# An antibody Fv against a DUF3291 domain-containing protein

The surface covered by this antibody combines exposed hydrophobic side chains, on two helical segments, with a border of lysines and arginines. It belongs to a DUF3291 domain-containing protein from Acidobacteriota, and the sequence shown may be a single domain of that protein. All structures and binding changes described here come from a computational model that assesses predicted interfaces, and none has been measured.

Target: MDTPWIKFATPDTNREYFALLSFLPLKKYRAIPAFLKFSFQIQKQLGATPGIIGYSLRAKILSRNFWTLSAWTDEKQLMDFVARIPHGQAMKAMMPHMGQTKFTKWNVLGSNLPLRWDETMERSKKGEPS

Starting design: VH: QVQLQESGPGLVKPSETLSLTCTVSGGSGSGSFSLFTWIRQSPGKGLEWIGHILTDEEIGYNPSLKSRLTISIDTSKTQFSLKLSSVTAADTAIYYCVRYDLVDEPYIWGQGTMVTVSS VL: DIQMTQSPSSLSASVGDRVTITCQASQDIDDYLNWYQQKPGKAPKLLIYDATNLQTGVPSRFSGSGSGTDFTFTISSLQPEDIATYFCQHHDGGTSAFGGGTKVEIK

Structure prediction before any mutation:
Amino acid sequence: MDTPWIKFATPDTNREYFALLSFLPLKKYRAIPAFLKFSFQIQKQLGATPGIIGYSLRAKILSRNFWTLSAWTDEKQLMDFVARIPHGQAMKAMMPHMGQTKFTKWNVLGSNLPLRWDETMERSKKGEPS
Amino acid sequence: QVQLQESGPGLVKPSETLSLTCTVSGGSGSGSFSLFTWIRQSPGKGLEWIGHILTDEEIGYNPSLKSRLTISIDTSKTQFSLKLSSVTAADTAIYYCVRYDLVDEPYIWGQGTMVTVSS
Amino acid sequence: DIQMTQSPSSLSASVGDRVTITCQASQDIDDYLNWYQQKPGKAPKLLIYDATNLQTGVPSRFSGSGSGTDFTFTISSLQPEDIATYFCQHHDGGTSAFGGGTKVEIK
Repeated sequence: MDTPWIKFATPDTNREYFALLSFLPLKKYRAIPAFLKFSFQIQKQLGATPGIIGYSLRAKILSRNFWTLSAWTDEKQLMDFVARIPHGQAMKAMMPHMGQTKFTKWNVLGSNLPLRWDETMERSKKGEPS
Repeated sequence: QVQLQESGPGLVKPSETLSLTCTVSGGSGSGSFSLFTWIRQSPGKGLEWIGHILTDEEIGYNPSLKSRLTISIDTSKTQFSLKLSSVTAADTAIYYCVRYDLVDEPYIWGQGTMVTVSS
Repeated sequence: DIQMTQSPSSLSASVGDRVTITCQASQDIDDYLNWYQQKPGKAPKLLIYDATNLQTGVPSRFSGSGSGTDFTFTISSLQPEDIATYFCQHHDGGTSAFGGGTKVEIK
């Protein structure tokens, strides 16, 4: 299940933006309610978050796998968001319940936003030489 | 309280398609995290997991049955179905539908329905 | 595929006896194991989930222990109403597998 792209700002077509794909596997089904509760809180946090361009979420509940896909004006804005409450508290609470996470980061030209799941998943599988 | 009831023909001829429906009643409705499962029980073979469905995009099938098996659910999550093609006497069993809700409740089992495959 | 080996296939005990049933998984399943009770003509009833947790409304004489590959289900003091067949079930959302069952009778 993929959400639509949630847009917060219109990108400049010739500017580079910072993209993030997060892979967030859970060890147990019983961790899903708490994870989803934090996810809803974090989505509210994004509504007042500087630097967010847009995001989309993917959930595969039967495999307990979750992804976030987001675009930011720069990496600093993303890191500031990650550190703030409630996101920082959610990470601490959920860390014991997570499998092996993966975070893929890259620069994307504004003309290539919004990010697409099929292209992003291919990027994650192949790894990117710098 | 949520209740599950299996329905469908009790007798199916060999080589035909077994078709069952599970009807969900008695609750505030199924949430988006209701996992619906088909399980069967035959004499001498015990309990066998057939498959499950959360959404039309999240379905799992027993590998031994997968080539003959379709599970689906309606948009209101009040009915979900099982279709098993090309049946033989080995498919004779009591068929149960089961619900697990990740948020609300433990496993809830239907009463079961007997399906006999015979000419 | 994960296979569950349950033993014994049947047992007979007196009221008040301690009854022990075991299940062994073909590979490590952490604590992803349930225990069910099934009476004749009825659907299985969940007793123990995630190896050790007592389901709401289930009497405290029922218990479960173990993790990994070796699991034990115990009735601390057998009662007449406990005559049933008991099953273990491995569950992880991808597949599910059941033990062969243990028929419990009163002497």

The antibody's heavy and light chain residues are marked HC and LC and are numbered sequentially along each chain, without a standard antibody scheme. Residues with no chain label belong to the target.

In the starting model, HC F33, L35, H52, L54 and E58 gather around the target's I61 and L62, while HC L102 lies against Y29 and I32. The light chain meets the stretch from K27 to R30, with salt bridges from LC D31 to K28 and from LC D50 to R30. Each trial makes a change to the current lead, initially this starting design, and is compared with that lead.

Trial 1. HC L35Y, in CDR-H1, is predicted to impair binding. The original leucine rests against the target's L62, whereas with tyrosine the model finds no reliable placement for the antibody. A large, rigid ring with a polar hydroxyl may be hard to accommodate beside L62, although no specific clash can be established from so uncertain a structure. The starting design remains the current lead.

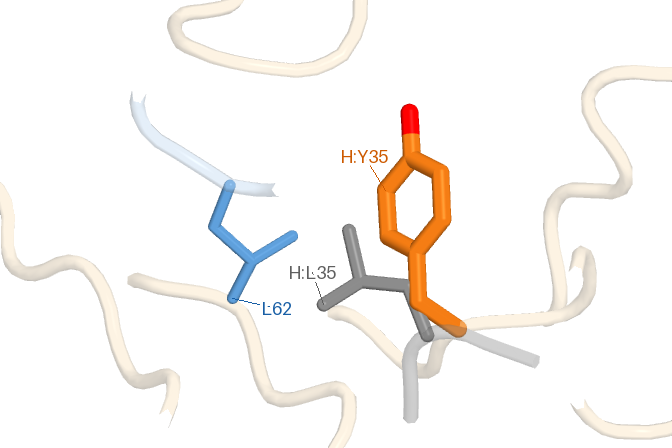
HC L35Y beside target L62, with the old side chain in gray, the new one in orange and target residues in blue. Only one of the repeated predictions is pictured each time, with dashes for its possible hydrogen bonds; only those that persist from model to model count as bonds in the text.

Trial 2. With HC L35I, predicted affinity is higher. Isoleucine preserves the contact with L62 and also reaches the target's Y29. Leucine and isoleucine have the same size and similar hydrophobicity, so the gain probably comes from shape: branching closer to the backbone may let the side chain fit against both target residues. This variant becomes the current lead.

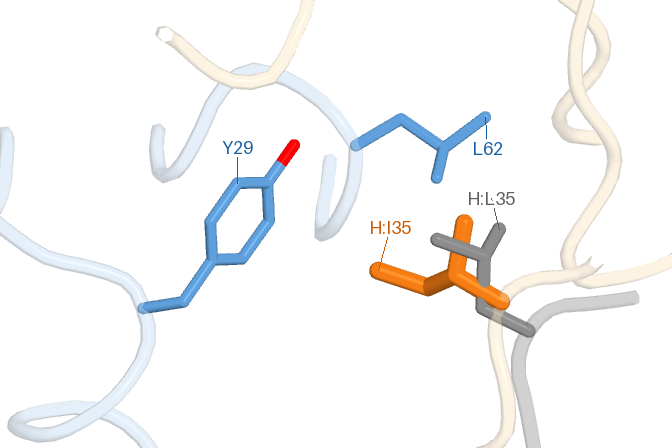
HC L35I with target Y29 and L62.

Trial 3. The CDR-H2 change HC H52Y is computed to be strongly unfavorable. Histidine sits against L62, and replacing it leaves no dependable model of the complex. Tyrosine is also aromatic but is longer, which suggests that space is limited here too, or that the histidine ring has a role tyrosine cannot fill. Histidine is retained.

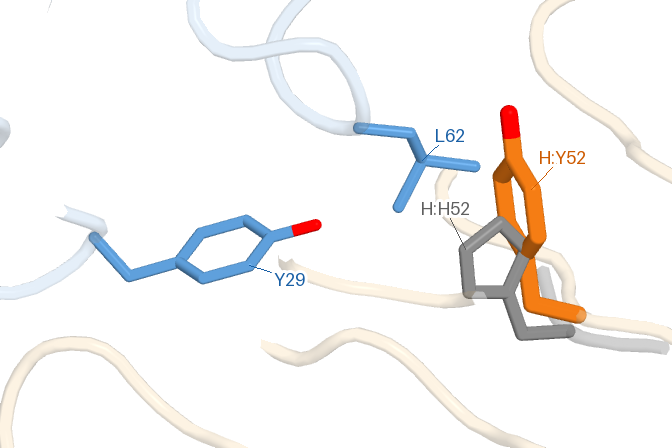
HC H52Y with target Y29 and L62, the variant superimposed on the earlier design's pose.

Trial 4. A design carrying HC F33I, in CDR-H1, is predicted to bind better. Phenylalanine contacts the target's L36 and I61, while isoleucine only grazes L36. These contacts do not explain the improvement, though a smaller side chain might allow the surrounding loops to settle more comfortably. The change joins HC L35I in the current lead.

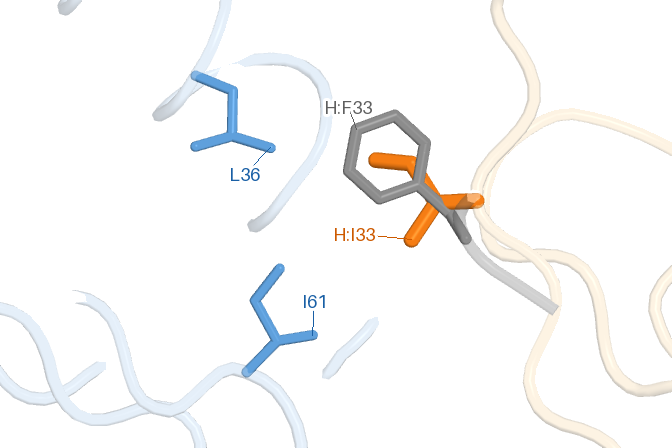
HC F33I with target L36 and I61.

Trial 5. Predicted affinity is much lower after HC E57G, in CDR-H2. The glutamate makes only glancing contact with M1, at the target's N terminus, yet the glycine variant cannot be placed with confidence. So small a contact hardly accounts for the loss. Glycine may loosen the loop that presents the neighboring HC E58, or the negative charge may be useful near a basic surface. The glutamate stays.

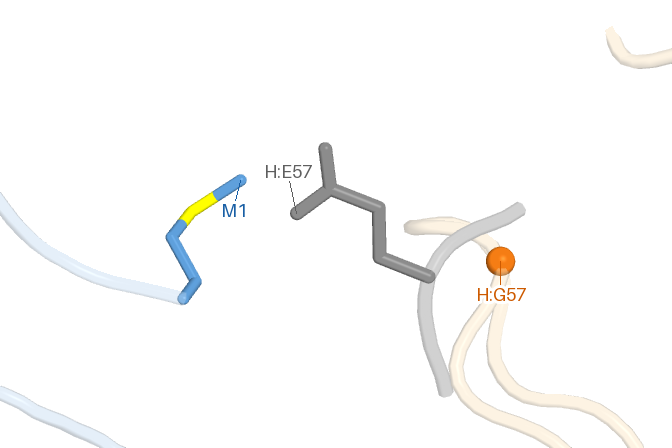
HC E57G near target M1.

Trial 6. LC Y49W, a framework change, is predicted to be deleterious. Tyrosine lies against the target's R30, but tryptophan makes no persistent contact with the target. Elsewhere, LC Y32 gains contact with R30 and LC D92 with Y29, while HC Y100 loses Y29, HC L102 loses P33, and the salt bridge from LC D31 to K28 disappears. The bulkier ring appears to shift the interface across both chains, and the change is discarded.

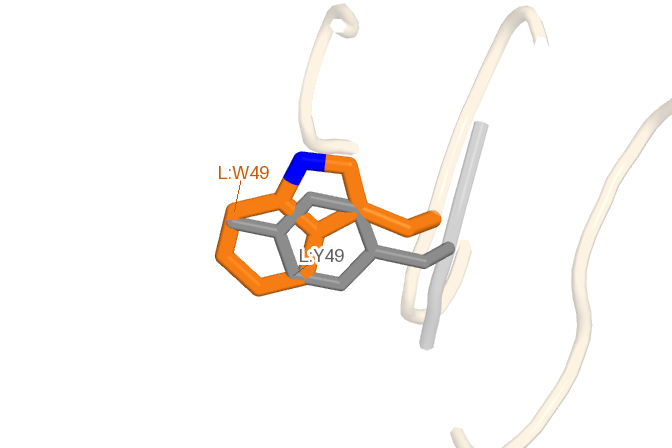
LC Y49W, with the old binder superimposed on the new pose and no target residue near enough to be shown.

Trial 7. HC G60A, in CDR-H2, is predicted to be neutral. Glycine and alanine both just brush L62, so the added methyl group seems to be tolerated without contributing much. Salt bridges appear elsewhere, from HC E105 to R30 and from LC D50 to K28, but bring no net predicted gain. The current lead keeps its glycine.

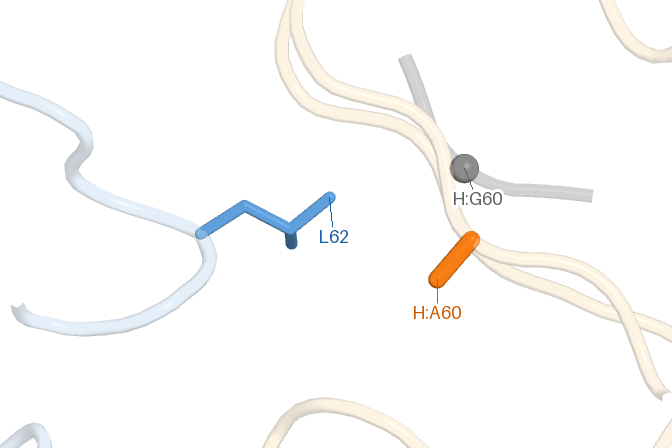
HC G60A beside target L62.

Trial 8. Shortening a CDR-H2 side chain with HC L54V leaves predicted affinity about the same. Valine, like leucine, contacts both I61 and L62, so a smaller aliphatic group seems sufficient to cover this hydrophobic spot. In the light chain, LC D50 gains a salt bridge to K28 and the backbone of LC G93 loses a hydrogen bond to Y29. The change is not adopted.

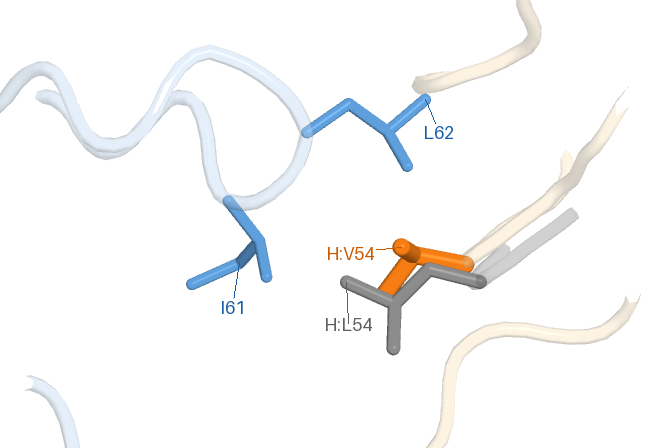
HC L54V with target I61 and L62.

Trial 9. The HC E58D variant, also in CDR-H2, is predicted to bind worse. Glutamate lies along K60, I61 and L62 and forms hydrogen bonds to the backbone of I61 and L62. Aspartate keeps the bond to I61 and still touches L62, but gives up the L62 hydrogen bond and its close fit against K60 and I61. A new contact between LC D50 and K28 does not compensate. Since the charge is unchanged, the likely cause is reach, as aspartate is shorter by a methylene group. Glutamate is kept.

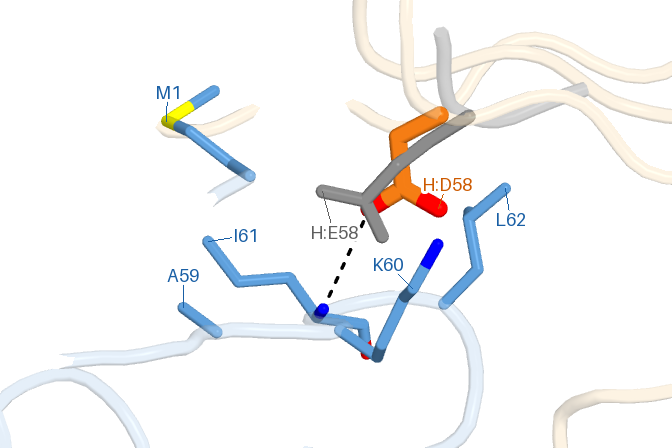
HC E58D with target M1, A59, K60, I61 and L62.

Trial 10. HC L54I makes no appreciable difference to predicted binding. Isoleucine maintains the contacts with I61 and L62, while LC D50 comes to touch K28 and LC G93 loses its backbone hydrogen bond to Y29. Leucine, valine and isoleucine thus perform alike here, suggesting that this position is less sensitive to branching than HC 35. The current lead is unchanged.

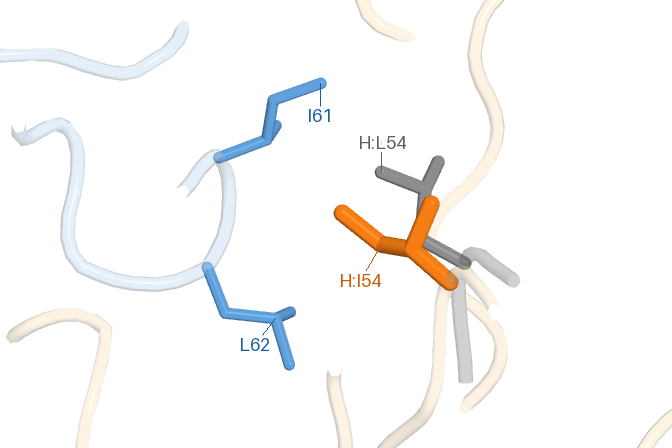
HC L54I with target I61 and L62.

Trial 11. In CDR-H3, HC L102F is computed to be unfavorable. Leucine nestles against Y29, I32 and P33, and phenylalanine keeps these partners while extending to I61. However, LC Y49 loses its contact with R30, as it also does in trial 6. The larger ring may gain local contact at the expense of the light chain's fit. Leucine remains in place.

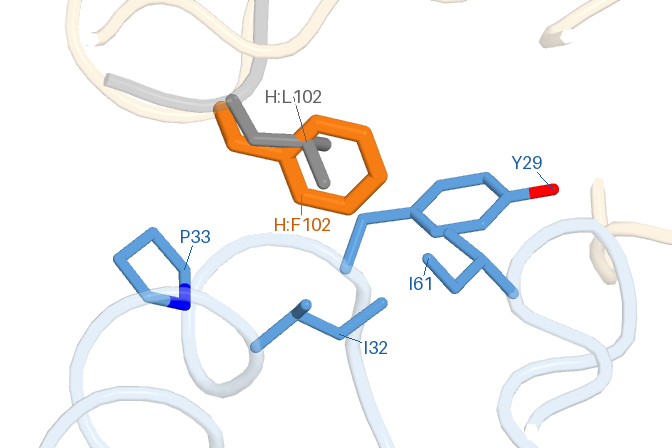
HC L102F with target Y29, I32, P33 and I61.

Trial 12. HC E58V is predicted to impair binding severely. Where glutamate runs along K60 to L62 and bonds to the target backbone, valine gives no trustworthy bound arrangement. Its short, nonpolar side chain cannot accept hydrogen bonds. Together with the milder loss for aspartate, this suggests that the position needs both a hydrogen bond acceptor and the length to place it. The change is rejected.

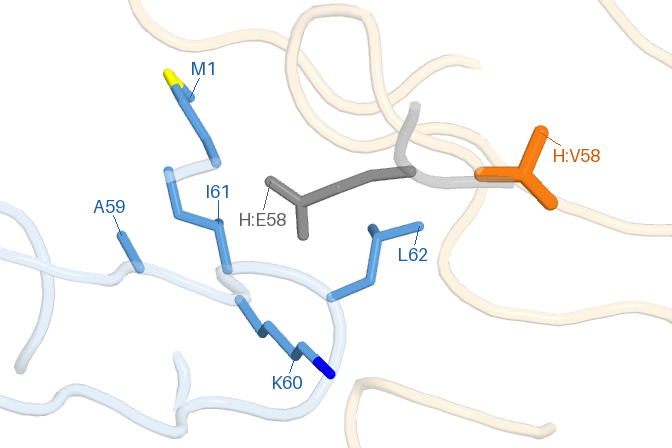
HC E58V with target M1, A59, K60, I61 and L62, the variant superimposed on the earlier design's pose.

Trial 13. LC G93T, in CDR-L3, is predicted to be beneficial. Glycine offers only a backbone hydrogen bond to Y29, and threonine trades this for contact with S63 and R64. A small polar side chain plausibly suits that polar edge of the site, and may also stiffen the loop. LC D50 forms a salt bridge to K28 as well, but the same bridge appears in the neutral trials 7 and 8, so it is unlikely to explain the gain alone. The change enters the current lead.

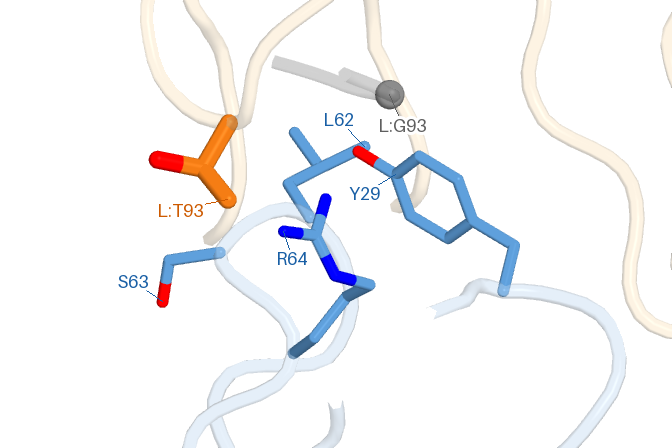
LC G93T with target Y29, L62, S63 and R64, the old binder superimposed on the new pose.

Trial 14. Predicted affinity is essentially unchanged by LC Y32Q, in CDR-L1. Tyrosine lies against K28 and forms hydrogen bonds to R64 and the backbone of K27, whereas glutamine retains only the K28 contact. Meanwhile, LC D50 loses its salt bridge to K28 and LC D30 gains one. The nearby aspartates may be able to substitute for each other around this flexible lysine, and the tyrosine's hydrogen bonds appear dispensable. With no advantage, the change is set aside.

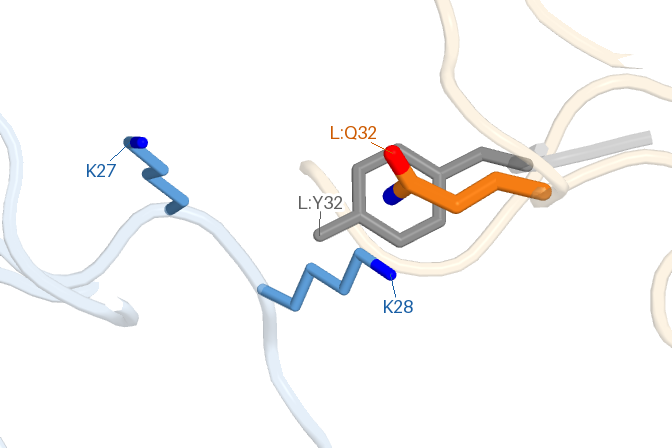
LC Y32Q with target K27 and K28, the old binder superimposed on the new pose.

Trial 15. HC I53Y, in CDR-H2, is predicted to weaken binding. Isoleucine has only marginal contact with L62, and tyrosine has no consistent contact with the target. That difference explains little, and the isoleucine may matter more for supporting the loop between HC H52 and L54. It is retained.

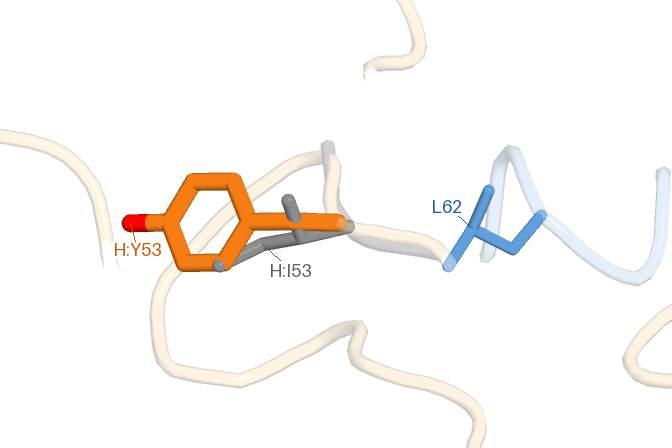
HC I53Y near target L62.

The best design overall is the lead from trial 13, carrying HC L35I, HC F33I and LC G93T. It is predicted to bind far better than the starting design, and its interface is modelled with moderate confidence.

Final design: VH: QVQLQESGPGLVKPSETLSLTCTVSGGSGSGSISIFTWIRQSPGKGLEWIGHILTDEEIGYNPSLKSRLTISIDTSKTQFSLKLSSVTAADTAIYYCVRYDLVDEPYIWGQGTMVTVSS VL: DIQMTQSPSSLSASVGDRVTITCQASQDIDDYLNWYQQKPGKAPKLLIYDATNLQTGVPSRFSGSGSGTDFTFTISSLQPEDIATYFCQHHDTGTSAFGGGTKVEIK

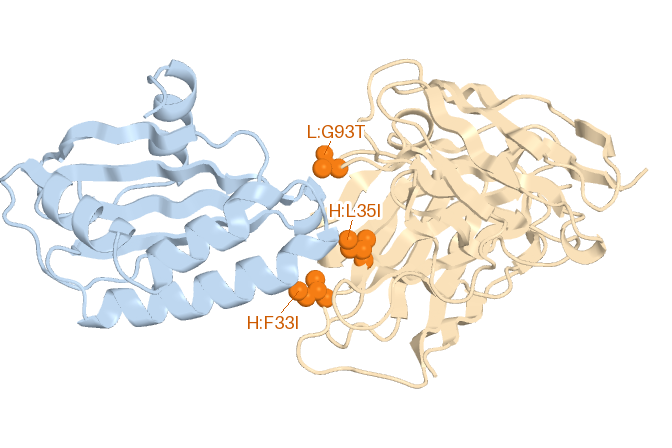
The whole final complex, with the target in pale blue, the binder in pale orange and side chains that differ from the start as orange spheres.

For this target, the predictions favor compact side chains over the hydrophobic patch formed by Y29, I32, P33, I61 and L62. Isoleucine at HC 35 spans Y29 and L62, histidine at HC 52 adjoins L62, and leucine at HC 102 covers Y29, I32 and P33, assisted by HC Y100 and V103. HC 54 accepts leucine, valine or isoleucine, and isoleucine is preferred to phenylalanine at HC 33. Glutamate at HC 58 appears to supply the reach and hydrogen bonding needed at the backbone of I61 and L62.

Along the basic border, the predictions favor tyrosine at LC 49 against R30 and threonine at LC 93 against S63 and R64. Light chain aspartates pair with K28, though the exact partners can vary. The changes to avoid are larger aromatic side chains at HC 35, 52, 53 and 102 or LC 49, a shorter or nonpolar residue at HC 58, and glycine at HC 57.